# A helical minibinder on the surface of a plant ATPase domain

The binder covers a surface with two kinds of chemistry. On one side, a helix and its flanking loops offer aromatic and aliphatic side chains among exposed backbone groups. Beside them lies a patch of charged and polar residues. This surface belongs to an AAA+ ATPase domain-containing protein from Liliopsida, the monocots, and the binder is a 79-residue protein with four helices.

Target sequence: MADEQLAPPVVVAMKGHPGSGKSTAARAIAAALRCPLLDKDDVRDCTLALETVAASGALNELSYAVLWRVAERQVQLGLSVVIDSPLSHRAHLDALTRLPGAVVVIVECHPGDKEEWRRRLEKRGAAVANGGGGDGWHKPKTWADLQRLVEGYQGCTDYEIGDVPRIVVDTTDPTVDAEAIAAKVVGFIRSHLACGQ

Starting binder: SEEEEIFEAFKEAVKKFKEKYKDEFDEFEENKAKFRDAYYDFMEKELSKDDYFPASDIDDFFDYMDDDAIYDFFLDILN

Structure prediction before any mutation:
């Protein structure tokens, strides 16, 4: 069976913390849909030469604006698109939901280790209570370890999404490969579109 | 290792920021948006000097955390 192009076009908006496996999932989903993948970091890399003359926050906001503009063109051509960005603010979701003629679907990458993250925080608290058998914050030894601690800080990502369809995928299970995640996401998308008929 | 070098570069940049802005922390405490702007700009510029450091990772930290969270994260790294 030939891969069917989705109708209406779907904006697949990735969502997830640093280190959540979001980019690996994004690539697999775009491959399964045979659609463009738009990566915020690709755009941001193009702005690095301007760091000497512009504020970093402004360049980062510019990279999102370019991303939304390019996504709009894909949707206008009837193409679905995968957006690989953090989706960390409600305004990001709003930018995508305002694109006429497209259905937005959120793919949220949660490490299935939210319980492990909670256990690490509890272990840190217990160590402090017991007189400091090792400071949990001082324990990160690598950049990847530090990135995972970001989940412990209150951020901008817990906004209400309303009726926007969302699927959560577990990207930390080593027995589940990216193609399996993509198949699950594509199935979710097709099921949602069928119900909207 | 590369992961350890990246983490050490990040910690050194945080220490440099603290030293450079040491006289401004009373204002930063009262206006964490000013802290965020100064810190973000400093960290990107400082770490872009290091070929190993993925610049997008700094963007992610600032995208993910609000003003209070980024300030608390900064304090925790110093300890």
């Amino acid at each position: 069976m030939a891969d069917e192009q989705l109708a209406p076009p779907v904006v697949v908006a990735m969502k997830g913390h640093p280190g959540s496996g979001k980019s690996t999932a994004a690539r697999a989903i775009a491959a399964a849909l045979r659609c463009p993948l738009l990566d915020k970091d690709d755009v941001r890399d193009c702005t690095l030469a301007l760091e000497t003359v512009a504020a970093s926050g402004a360049l980062n906001e510019l990279s999102y604006a370019v991303l939304w503009r390019v996504a709009e063109r894909q949707v206008q051509l009837g193409l679905s698109v995968v957006i690989d960005s953090p989706l960390s603010h409600r305004a990001h979701l709003d930018a995508l939901t305002r694109l006429p003629g497209a259905v937005v679907v959120i793919v949220e990458c949660h490490p299935g280790d939210k319980e492990e993250w909670r256990r690490r925080l509890e272990k840190r608290g217990a160590a402090v209570a017991n007189g400091g058998g090792g400071d949990g914050w001082h324990k990160p030894k690598t950049w990847a370890d530090l990135q995972r601690l970001v989940e412990g800080y209150q951020g901008c990502t817990d906004y209400e999404i309303g009726d926007v369809p969302r699927i959560v995928v577990d990207t930390t299970d080593p027995t589940v490969d990216a193609e399996a995640i993509a198949a699950k996401v594509v199935g979710f998308i097709r099921s949602h579109l069928a119900c909207g008929q | 290792s590369e992961e350890e070098e990246i983490f050490e570069a990040f910690k050194e940049a945080v220490k440099k920021f603290k030293e450079k802005y040491k006289d401004e922390f009373d204002e930063f405490e009262e206006n964490k948006a000013k802290f965020r702007d100064a810190y973000y700009d400093f960290m990107e510029k400082e770490l872009s000097k290091d070929d190993y450091f993925p610049a997008s990772d700094i963007d992610d930290f600032f995208d993910y955390m609000d003003d209070d969270a980024i300030y608390d994260f900064f304090l925790d790294i110093l300890n």

All structures and changes in binding described here come from computation, not from measurement. Each round makes two edits to the parent sequence, the best design so far, so its outcome belongs to the pair.

## The polar and hydrophobic faces

Round 1 makes D59E and A69H, and predicted affinity decreases sharply. Binder Asp59, in helix 3, forms salt bridges with target Lys40 and Arg44 and rests against Asn60, while binder Ala69, in helix 4, only grazes target Tyr153 and Gln154. The variant has no reliable pose. Glutamate keeps the charge but may overreach its partners, or histidine may be too bulky.

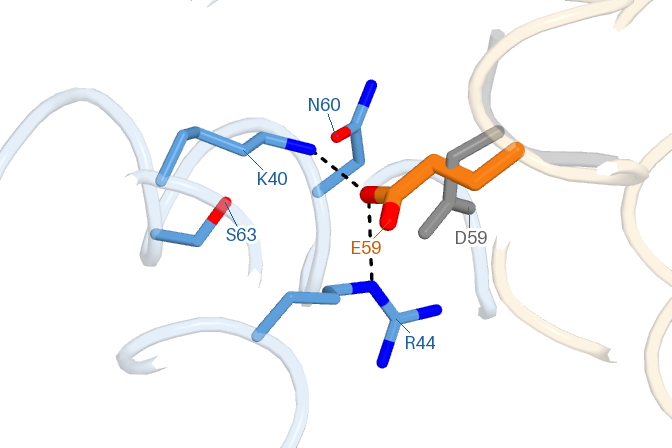
D59E beside target Lys40, Arg44 and Asn60, with the old side chain gray, the new one orange and target residues blue. Throughout, dashed lines are the polar contacts of just the one model drawn; the text follows the consensus of the predictions, so the two can differ.

Round 2, D57L with N79S, is predicted to impair binding severely. Binder Asp57, in helix 3, hydrogen-bonds to target Trp143 and Gln147, which a leucine side chain cannot do. The binder's terminal Asn79 has no lasting contact, so suspicion falls on position 57, although the variant cannot be placed confidently enough to check.

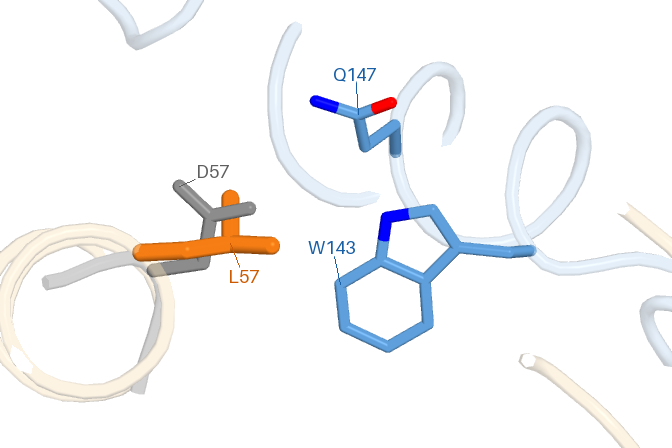
D57L with target Trp143 and Gln147.

In round 3, F10Y and Y40G bring a large predicted loss. Binder Phe10, in helix 1, lies against target Trp143 and Leu146, and binder Tyr40, in helix 2, covers target Ser56 and Gly57. No dependable complex emerges. A hydroxyl may be costly to bury at position 10, while glycine removes a ring and tends to destabilize helices.

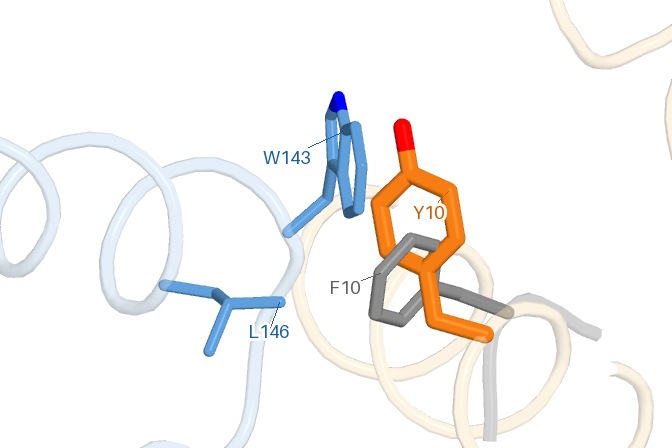
F10Y near target Trp143 and Leu146, with the variant laid onto the parent's pose.

Round 4 changes helix 4 with F73Y and I77L, and the result is inferior by the score. Binder Phe73 touches target Leu146, Val150 and Tyr153. Tyrosine keeps Leu146 but trades the others for Trp137, Pro140 and Leu149, suggesting that the more polar ring settles less favorably. Binder position 77 has no consistent contact before or after.

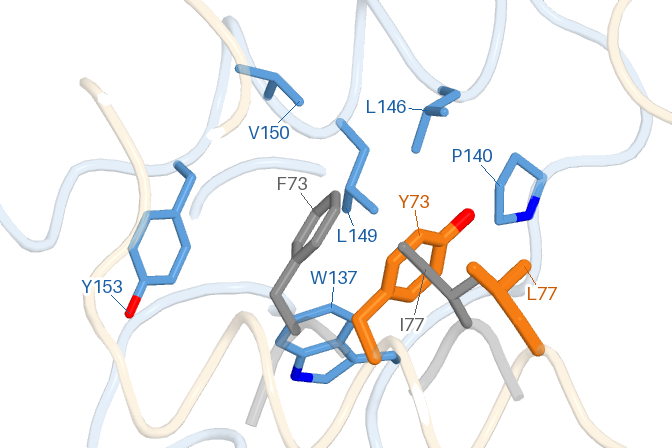
F73Y and I77L among target Trp137, Pro140, Leu146, Leu149, Val150 and Tyr153.

## Helix 1 and the loop after helix 3

Round 5 pairs E3Y with I77L, and predicted affinity decreases. Binder Glu3 rests on target Thr142 and hydrogen-bonds to the backbone of Ala144, whereas tyrosine simply leans on target Lys141. Binder Leu77 reaches target Trp137, but binder Met65 loses target Tyr153. A carboxylate suits the exposed backbone amides at the start of a helix, so its removal plausibly contributes.

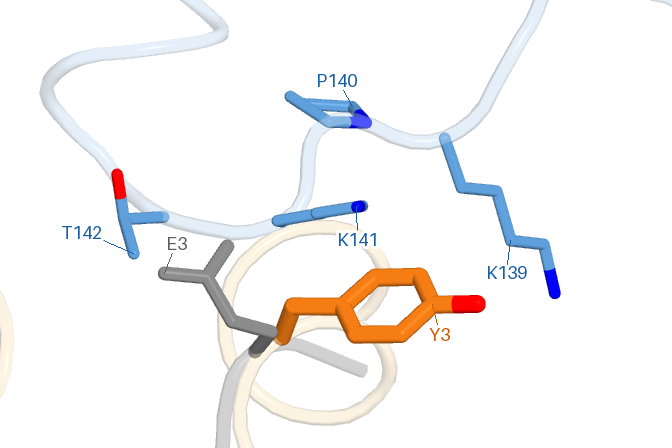
E3Y near target Lys141 and Thr142, with the old binder laid onto the new pose.

Round 6 introduces F7Y and A69G, which are predicted to improve binding. Binder Phe7 lies along target Pro140 through Trp143 and against Leu146. Tyrosine gives up Trp143 but adds a hydrogen bond to the backbone of Pro140. Binder Gly69 remains at the margin, yet nearby Asp66 gains backbone and side-chain hydrogen bonds with target Gln154, perhaps because glycine lets that loop approach. Both edits enter the parent sequence.

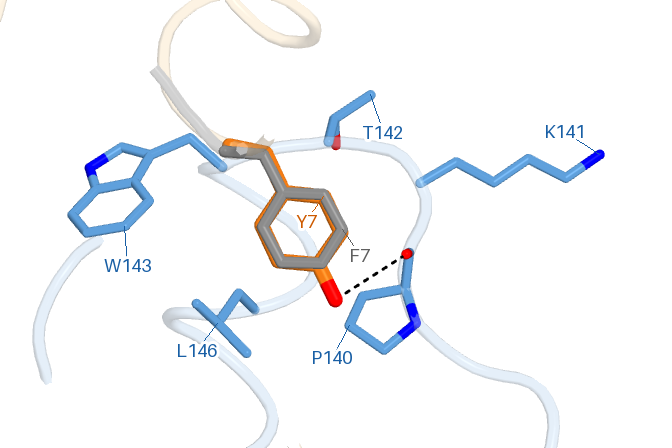
F7Y with target Pro140, Lys141, Thr142, Trp143 and Leu146.

D57E and M65F, in round 7, are predicted to be harmful. Binder Glu57 retains the hydrogen bond to target Trp143 but not to Gln147. In the loop after helix 3, Phe65 meets target Val150 and Tyr153 as methionine does. Elsewhere, binder Phe61 loses target Leu146 and Gln147, and binder Tyr7 loses its hydrogen bond, so the larger side chains may be displacing their neighbors.

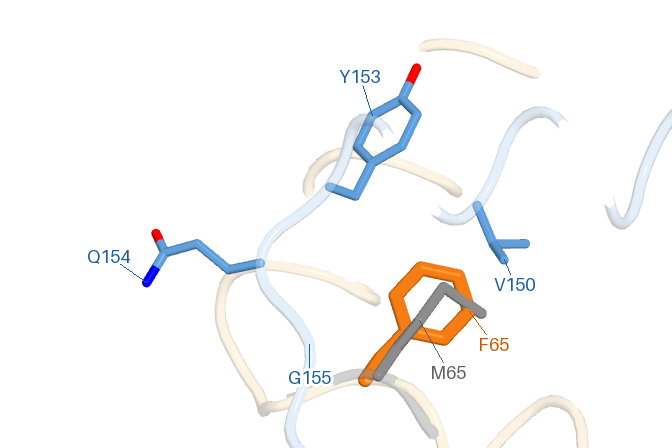
M65F beside target Val150 and Tyr153.

With Y7A and M65L in round 8, predicted affinity increases. Binder Ala7 touches only target Thr142, but binder Lys11 takes over the hydrogen bond to the target's Pro140 backbone. Binder Leu65 keeps target Val150 and Tyr153, while binder Phe73 gains target Leu149 and Val150 and binder Phe61 loses target Leu146. The ring at position 7 appears dispensable here, and compact leucine may suit the hydrophobic surface. Both edits are kept.

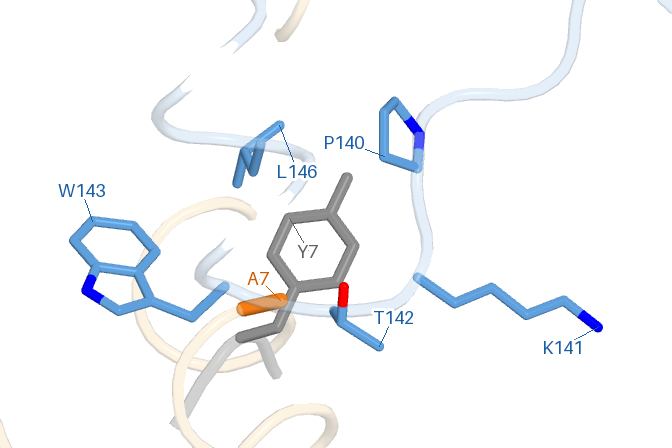
Y7A alongside target Pro140, Thr142 and Leu146.

Round 9 combines A7Y with S48R, for a large predicted loss. The restored binder tyrosine touches target Leu146 in place of Thr142. Binder Arg48, in helix 2, reaches target Leu48 and forms a salt bridge with Glu51, where serine has no stable contact. However, binder Glu3 loses its hydrogen bonds to the backbone of target Trp143 and Ala144, suggesting that helix 1 is unseated.

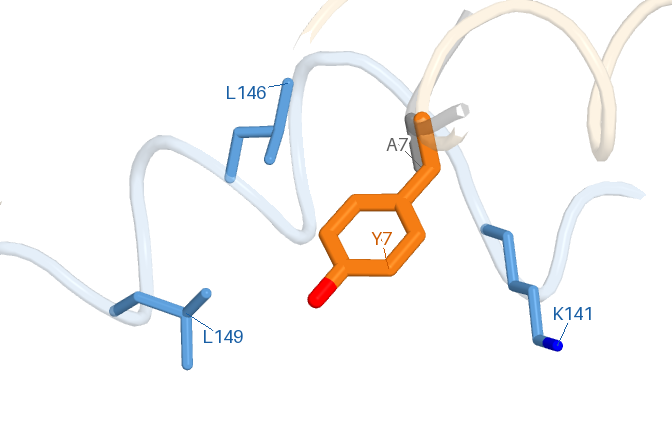
A7Y near target Lys141, Leu146 and Leu149, with the old binder laid onto the new pose.

## Along the target's hydrophobic helix and its flanking loops

Round 10 makes Y64Q and L65Q, and predicted affinity decreases greatly. Binder Tyr64, at the end of helix 3, spans target His17, Pro18, Val150 and Thr157. Glutamine keeps only Thr157 and the backbone hydrogen bond to target Cys156. Binder Gln65 holds target Val150 but loses Tyr153. Flexible polar side chains probably cover this surface poorly.

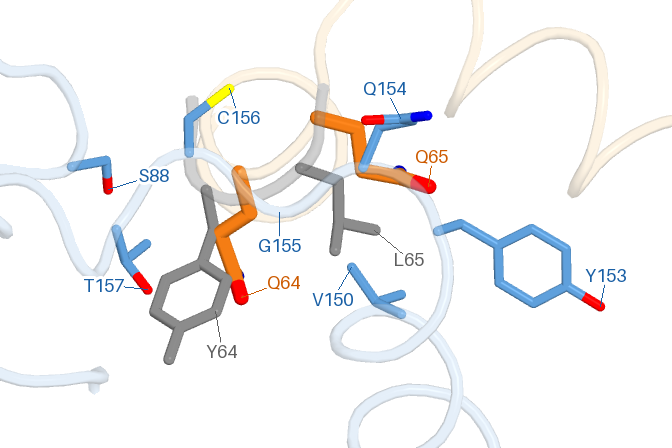
Y64Q and L65Q with target Val150, Tyr153, Cys156 and Thr157.

In round 11, D66L with G69N is far inferior by the score. Binder Leu66 touches target Cys156, giving up aspartate's hydrogen bonds with Gln154. Binder Asn69 engages target Tyr153 and the Gln154 backbone more closely than glycine does, but binder Asp72 and Asp76 stop resting against that tyrosine. The new contacts seem to displace more useful ones.

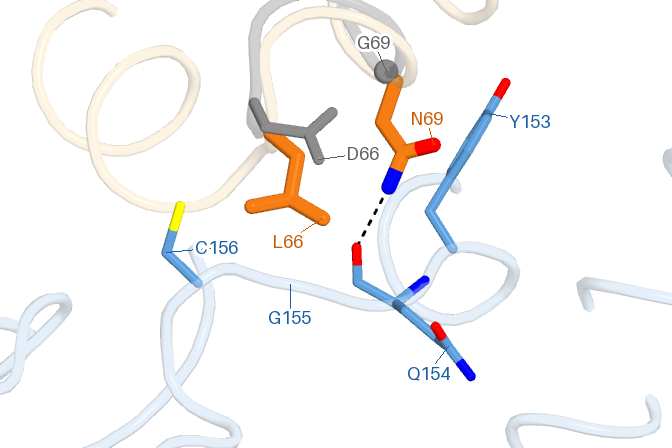
D66L and G69N beside target Tyr153, Gln154 and Cys156.

Round 12 enlarges two helix 1 residues, I6F and A7Y, and is predicted to impair binding. Binder Phe6 meets target Trp143 as isoleucine does, and binder Tyr7 extends beyond target Thr142 to Pro140, Lys141 and Leu146. Yet binder Lys11, Asp57 and Asp76 lose polar links to target Pro140, Gln147 and Arg124, respectively. The added packing apparently fails to compensate.

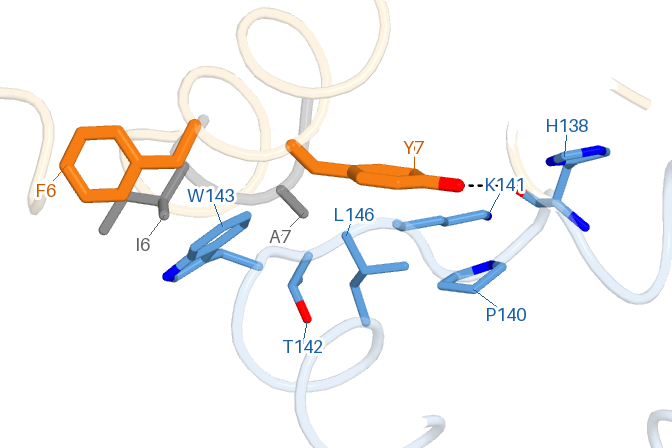
I6F and A7Y among target Pro140, Lys141, Thr142, Trp143 and Leu146.

F61R and L78F, in round 13, are predicted to be very harmful. Binder Phe61, in helix 3, nestles among target Trp143, Gln147 and Val150, whereas binder Leu78, in helix 4, merely brushes target Lys139. There is no trustworthy pose to inspect, but putting a charge into the largely hydrophobic site at position 61 is the likelier problem.

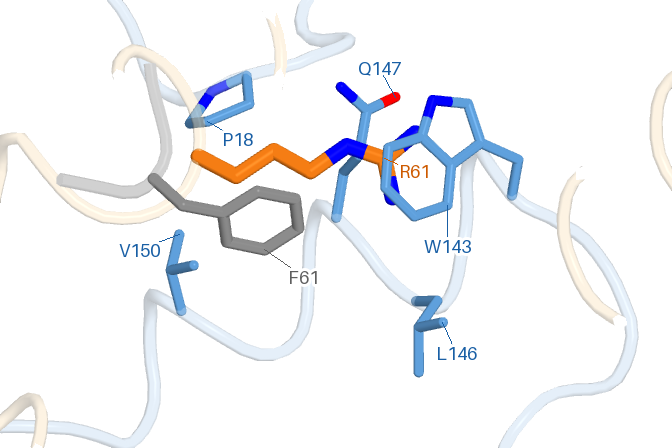
F61R near target Trp143, Gln147 and Val150, with the variant laid onto the parent's pose.

Round 14 tries L65Y and F73W, and predicted affinity decreases steeply. Binder Leu65 and Phe73 share target Val150 and Tyr153, with the phenylalanine also reaching Leu149. Enlarging both may overcrowd this shared surface, though the variant's placement is too uncertain to show it.

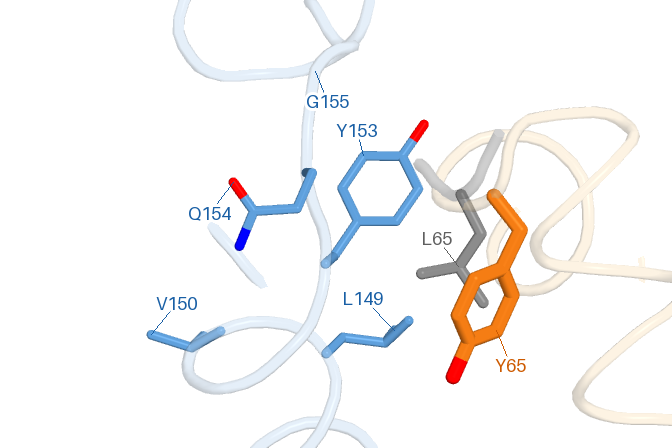
L65Y with target Leu149, Val150 and Tyr153.

L65F and I77L give a large predicted loss in round 15. Binder Phe65 retains target Val150 and Tyr153, but binder Phe61 loses target Trp143 and Gln147, echoing round 7. Binder position 77 exchanges a backbone hydrogen bond to target Lys139 for contact with Trp137. A ring at position 65 may keep its own partners while pushing helix 3 out of place.

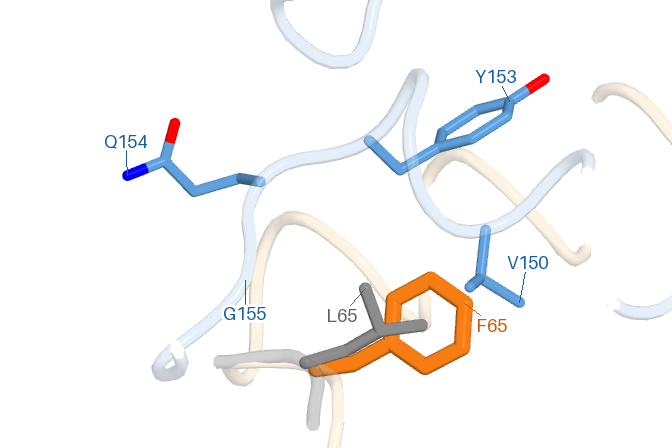
L65F beside target Val150 and Tyr153.

Round 16, A7M with Y40E, is far inferior by the score. In the parent sequence, Ala7 touches target Thr142 and Tyr40 lies over target Ser56 and Gly57. The variant finds no convincing pose. As in round 3, removing the ring at position 40 is a possible cause, but the longer side chain at position 7 cannot be excluded.

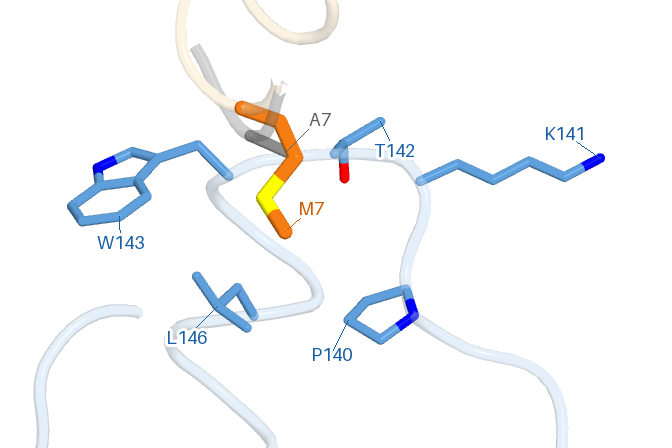
A7M near target Pro140, Thr142 and Leu146.

## Around target Trp143 and the charged patch

Round 17 makes D57E and D66G, which are predicted to impair binding greatly. Binder Glu57 still hydrogen-bonds to target Trp143 and Gln147, though it no longer lies against the tryptophan. Binder Gly66 keeps the backbone bond with target Gln154 but loses aspartate's side-chain interactions. The loop may become more flexible, but these modest contact changes do not fully explain so large an effect.

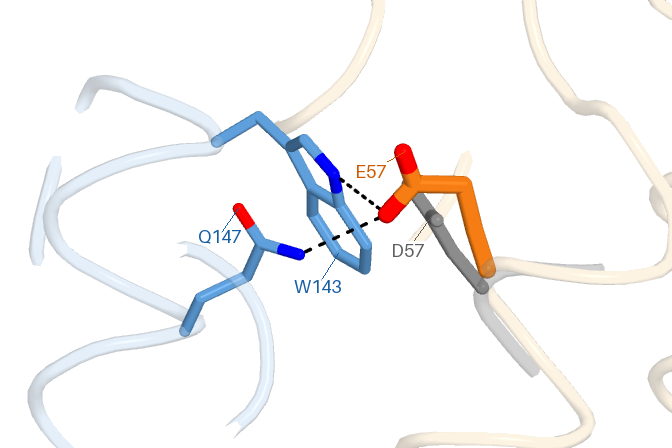
D57E with target Trp143 and Gln147.

In round 18, E3D and P54R produce a predicted gain. Binder Asp3 preserves the hydrogen bonds to the backbone of target Trp143 and Ala144 and now also rests against the tryptophan. In the loop before helix 3, binder Pro54 scarcely reaches target Trp143, whereas arginine lies against target Asp41 and forms salt bridges with Asp42 and Asp45. Matching this acidic cluster plausibly outweighs binder Asp57 losing its hydrogen bonds to target Trp143 and Gln147. Both edits are kept.

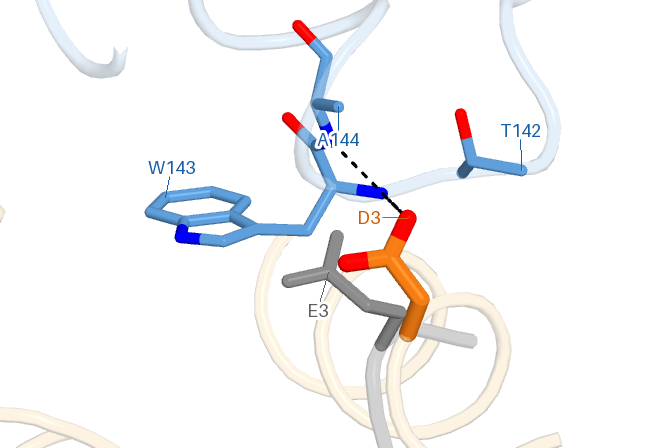
E3D beside target Thr142, Trp143 and Ala144.

## The whole interface

The best design is the product of round 18. It differs from the start by E3D, F7A, P54R, M65L and A69G, is far superior by the score, and has a confidently predicted interface.

Final binder: SEDEEIAEAFKEAVKKFKEKYKDEFDEFEENKAKFRDAYYDFMEKELSKDDYFRASDIDDFFDYLDDDGIYDFFLDILN

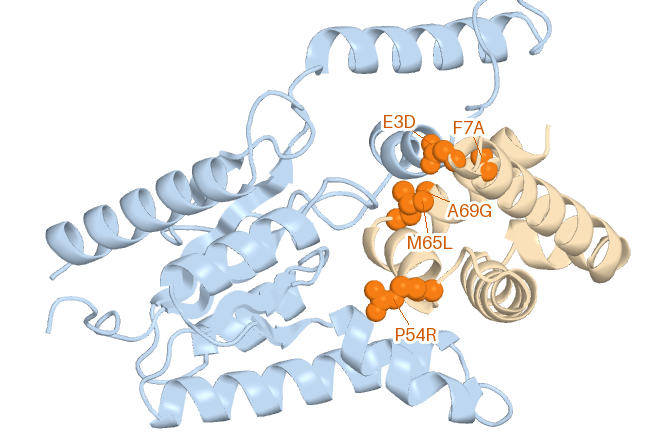
The final complex, with the target pale blue, the binder pale orange and side chains that differ from the start as orange spheres.

The predictions favor a closely fitted hydrophobic center. Binder Ile6, Phe10, Phe61, Leu65 and Phe73 cover the target from Trp143 to Tyr153, and binder Tyr64 extends the cover to target His17 and Pro18. The favored choices are phenylalanine at binder positions 10, 61 and 73, leucine at 65 and, alongside that leucine, alanine at 7.

Around this center, they favor polar groups of the appropriate reach: binder Asp3 at the start of the target's hydrophobic helix, Arg54 facing target Asp42 and Asp45, and Asp59 facing target Lys40 and Arg44. Binder Asp66, with glycine nearby at 69, holds target Gln154, and binder Tyr40 covers target Ser56 and Gly57. Aspartate remains preferred at binder position 57, although its hydrogen bonds are absent from the final model and so cannot be the whole reason.

The predictions disfavor designs with aromatic rings or glutamine at binder position 65, larger rings at 73, arginine at 61, glutamate at 57 or 59, leucine at 77, or no ring at 40 or 64. Because the edits come in pairs, each preference is an inference. Across the rounds, a new contact often accompanies a predicted loss when established contacts elsewhere give way, so an edit is best judged across the whole interface.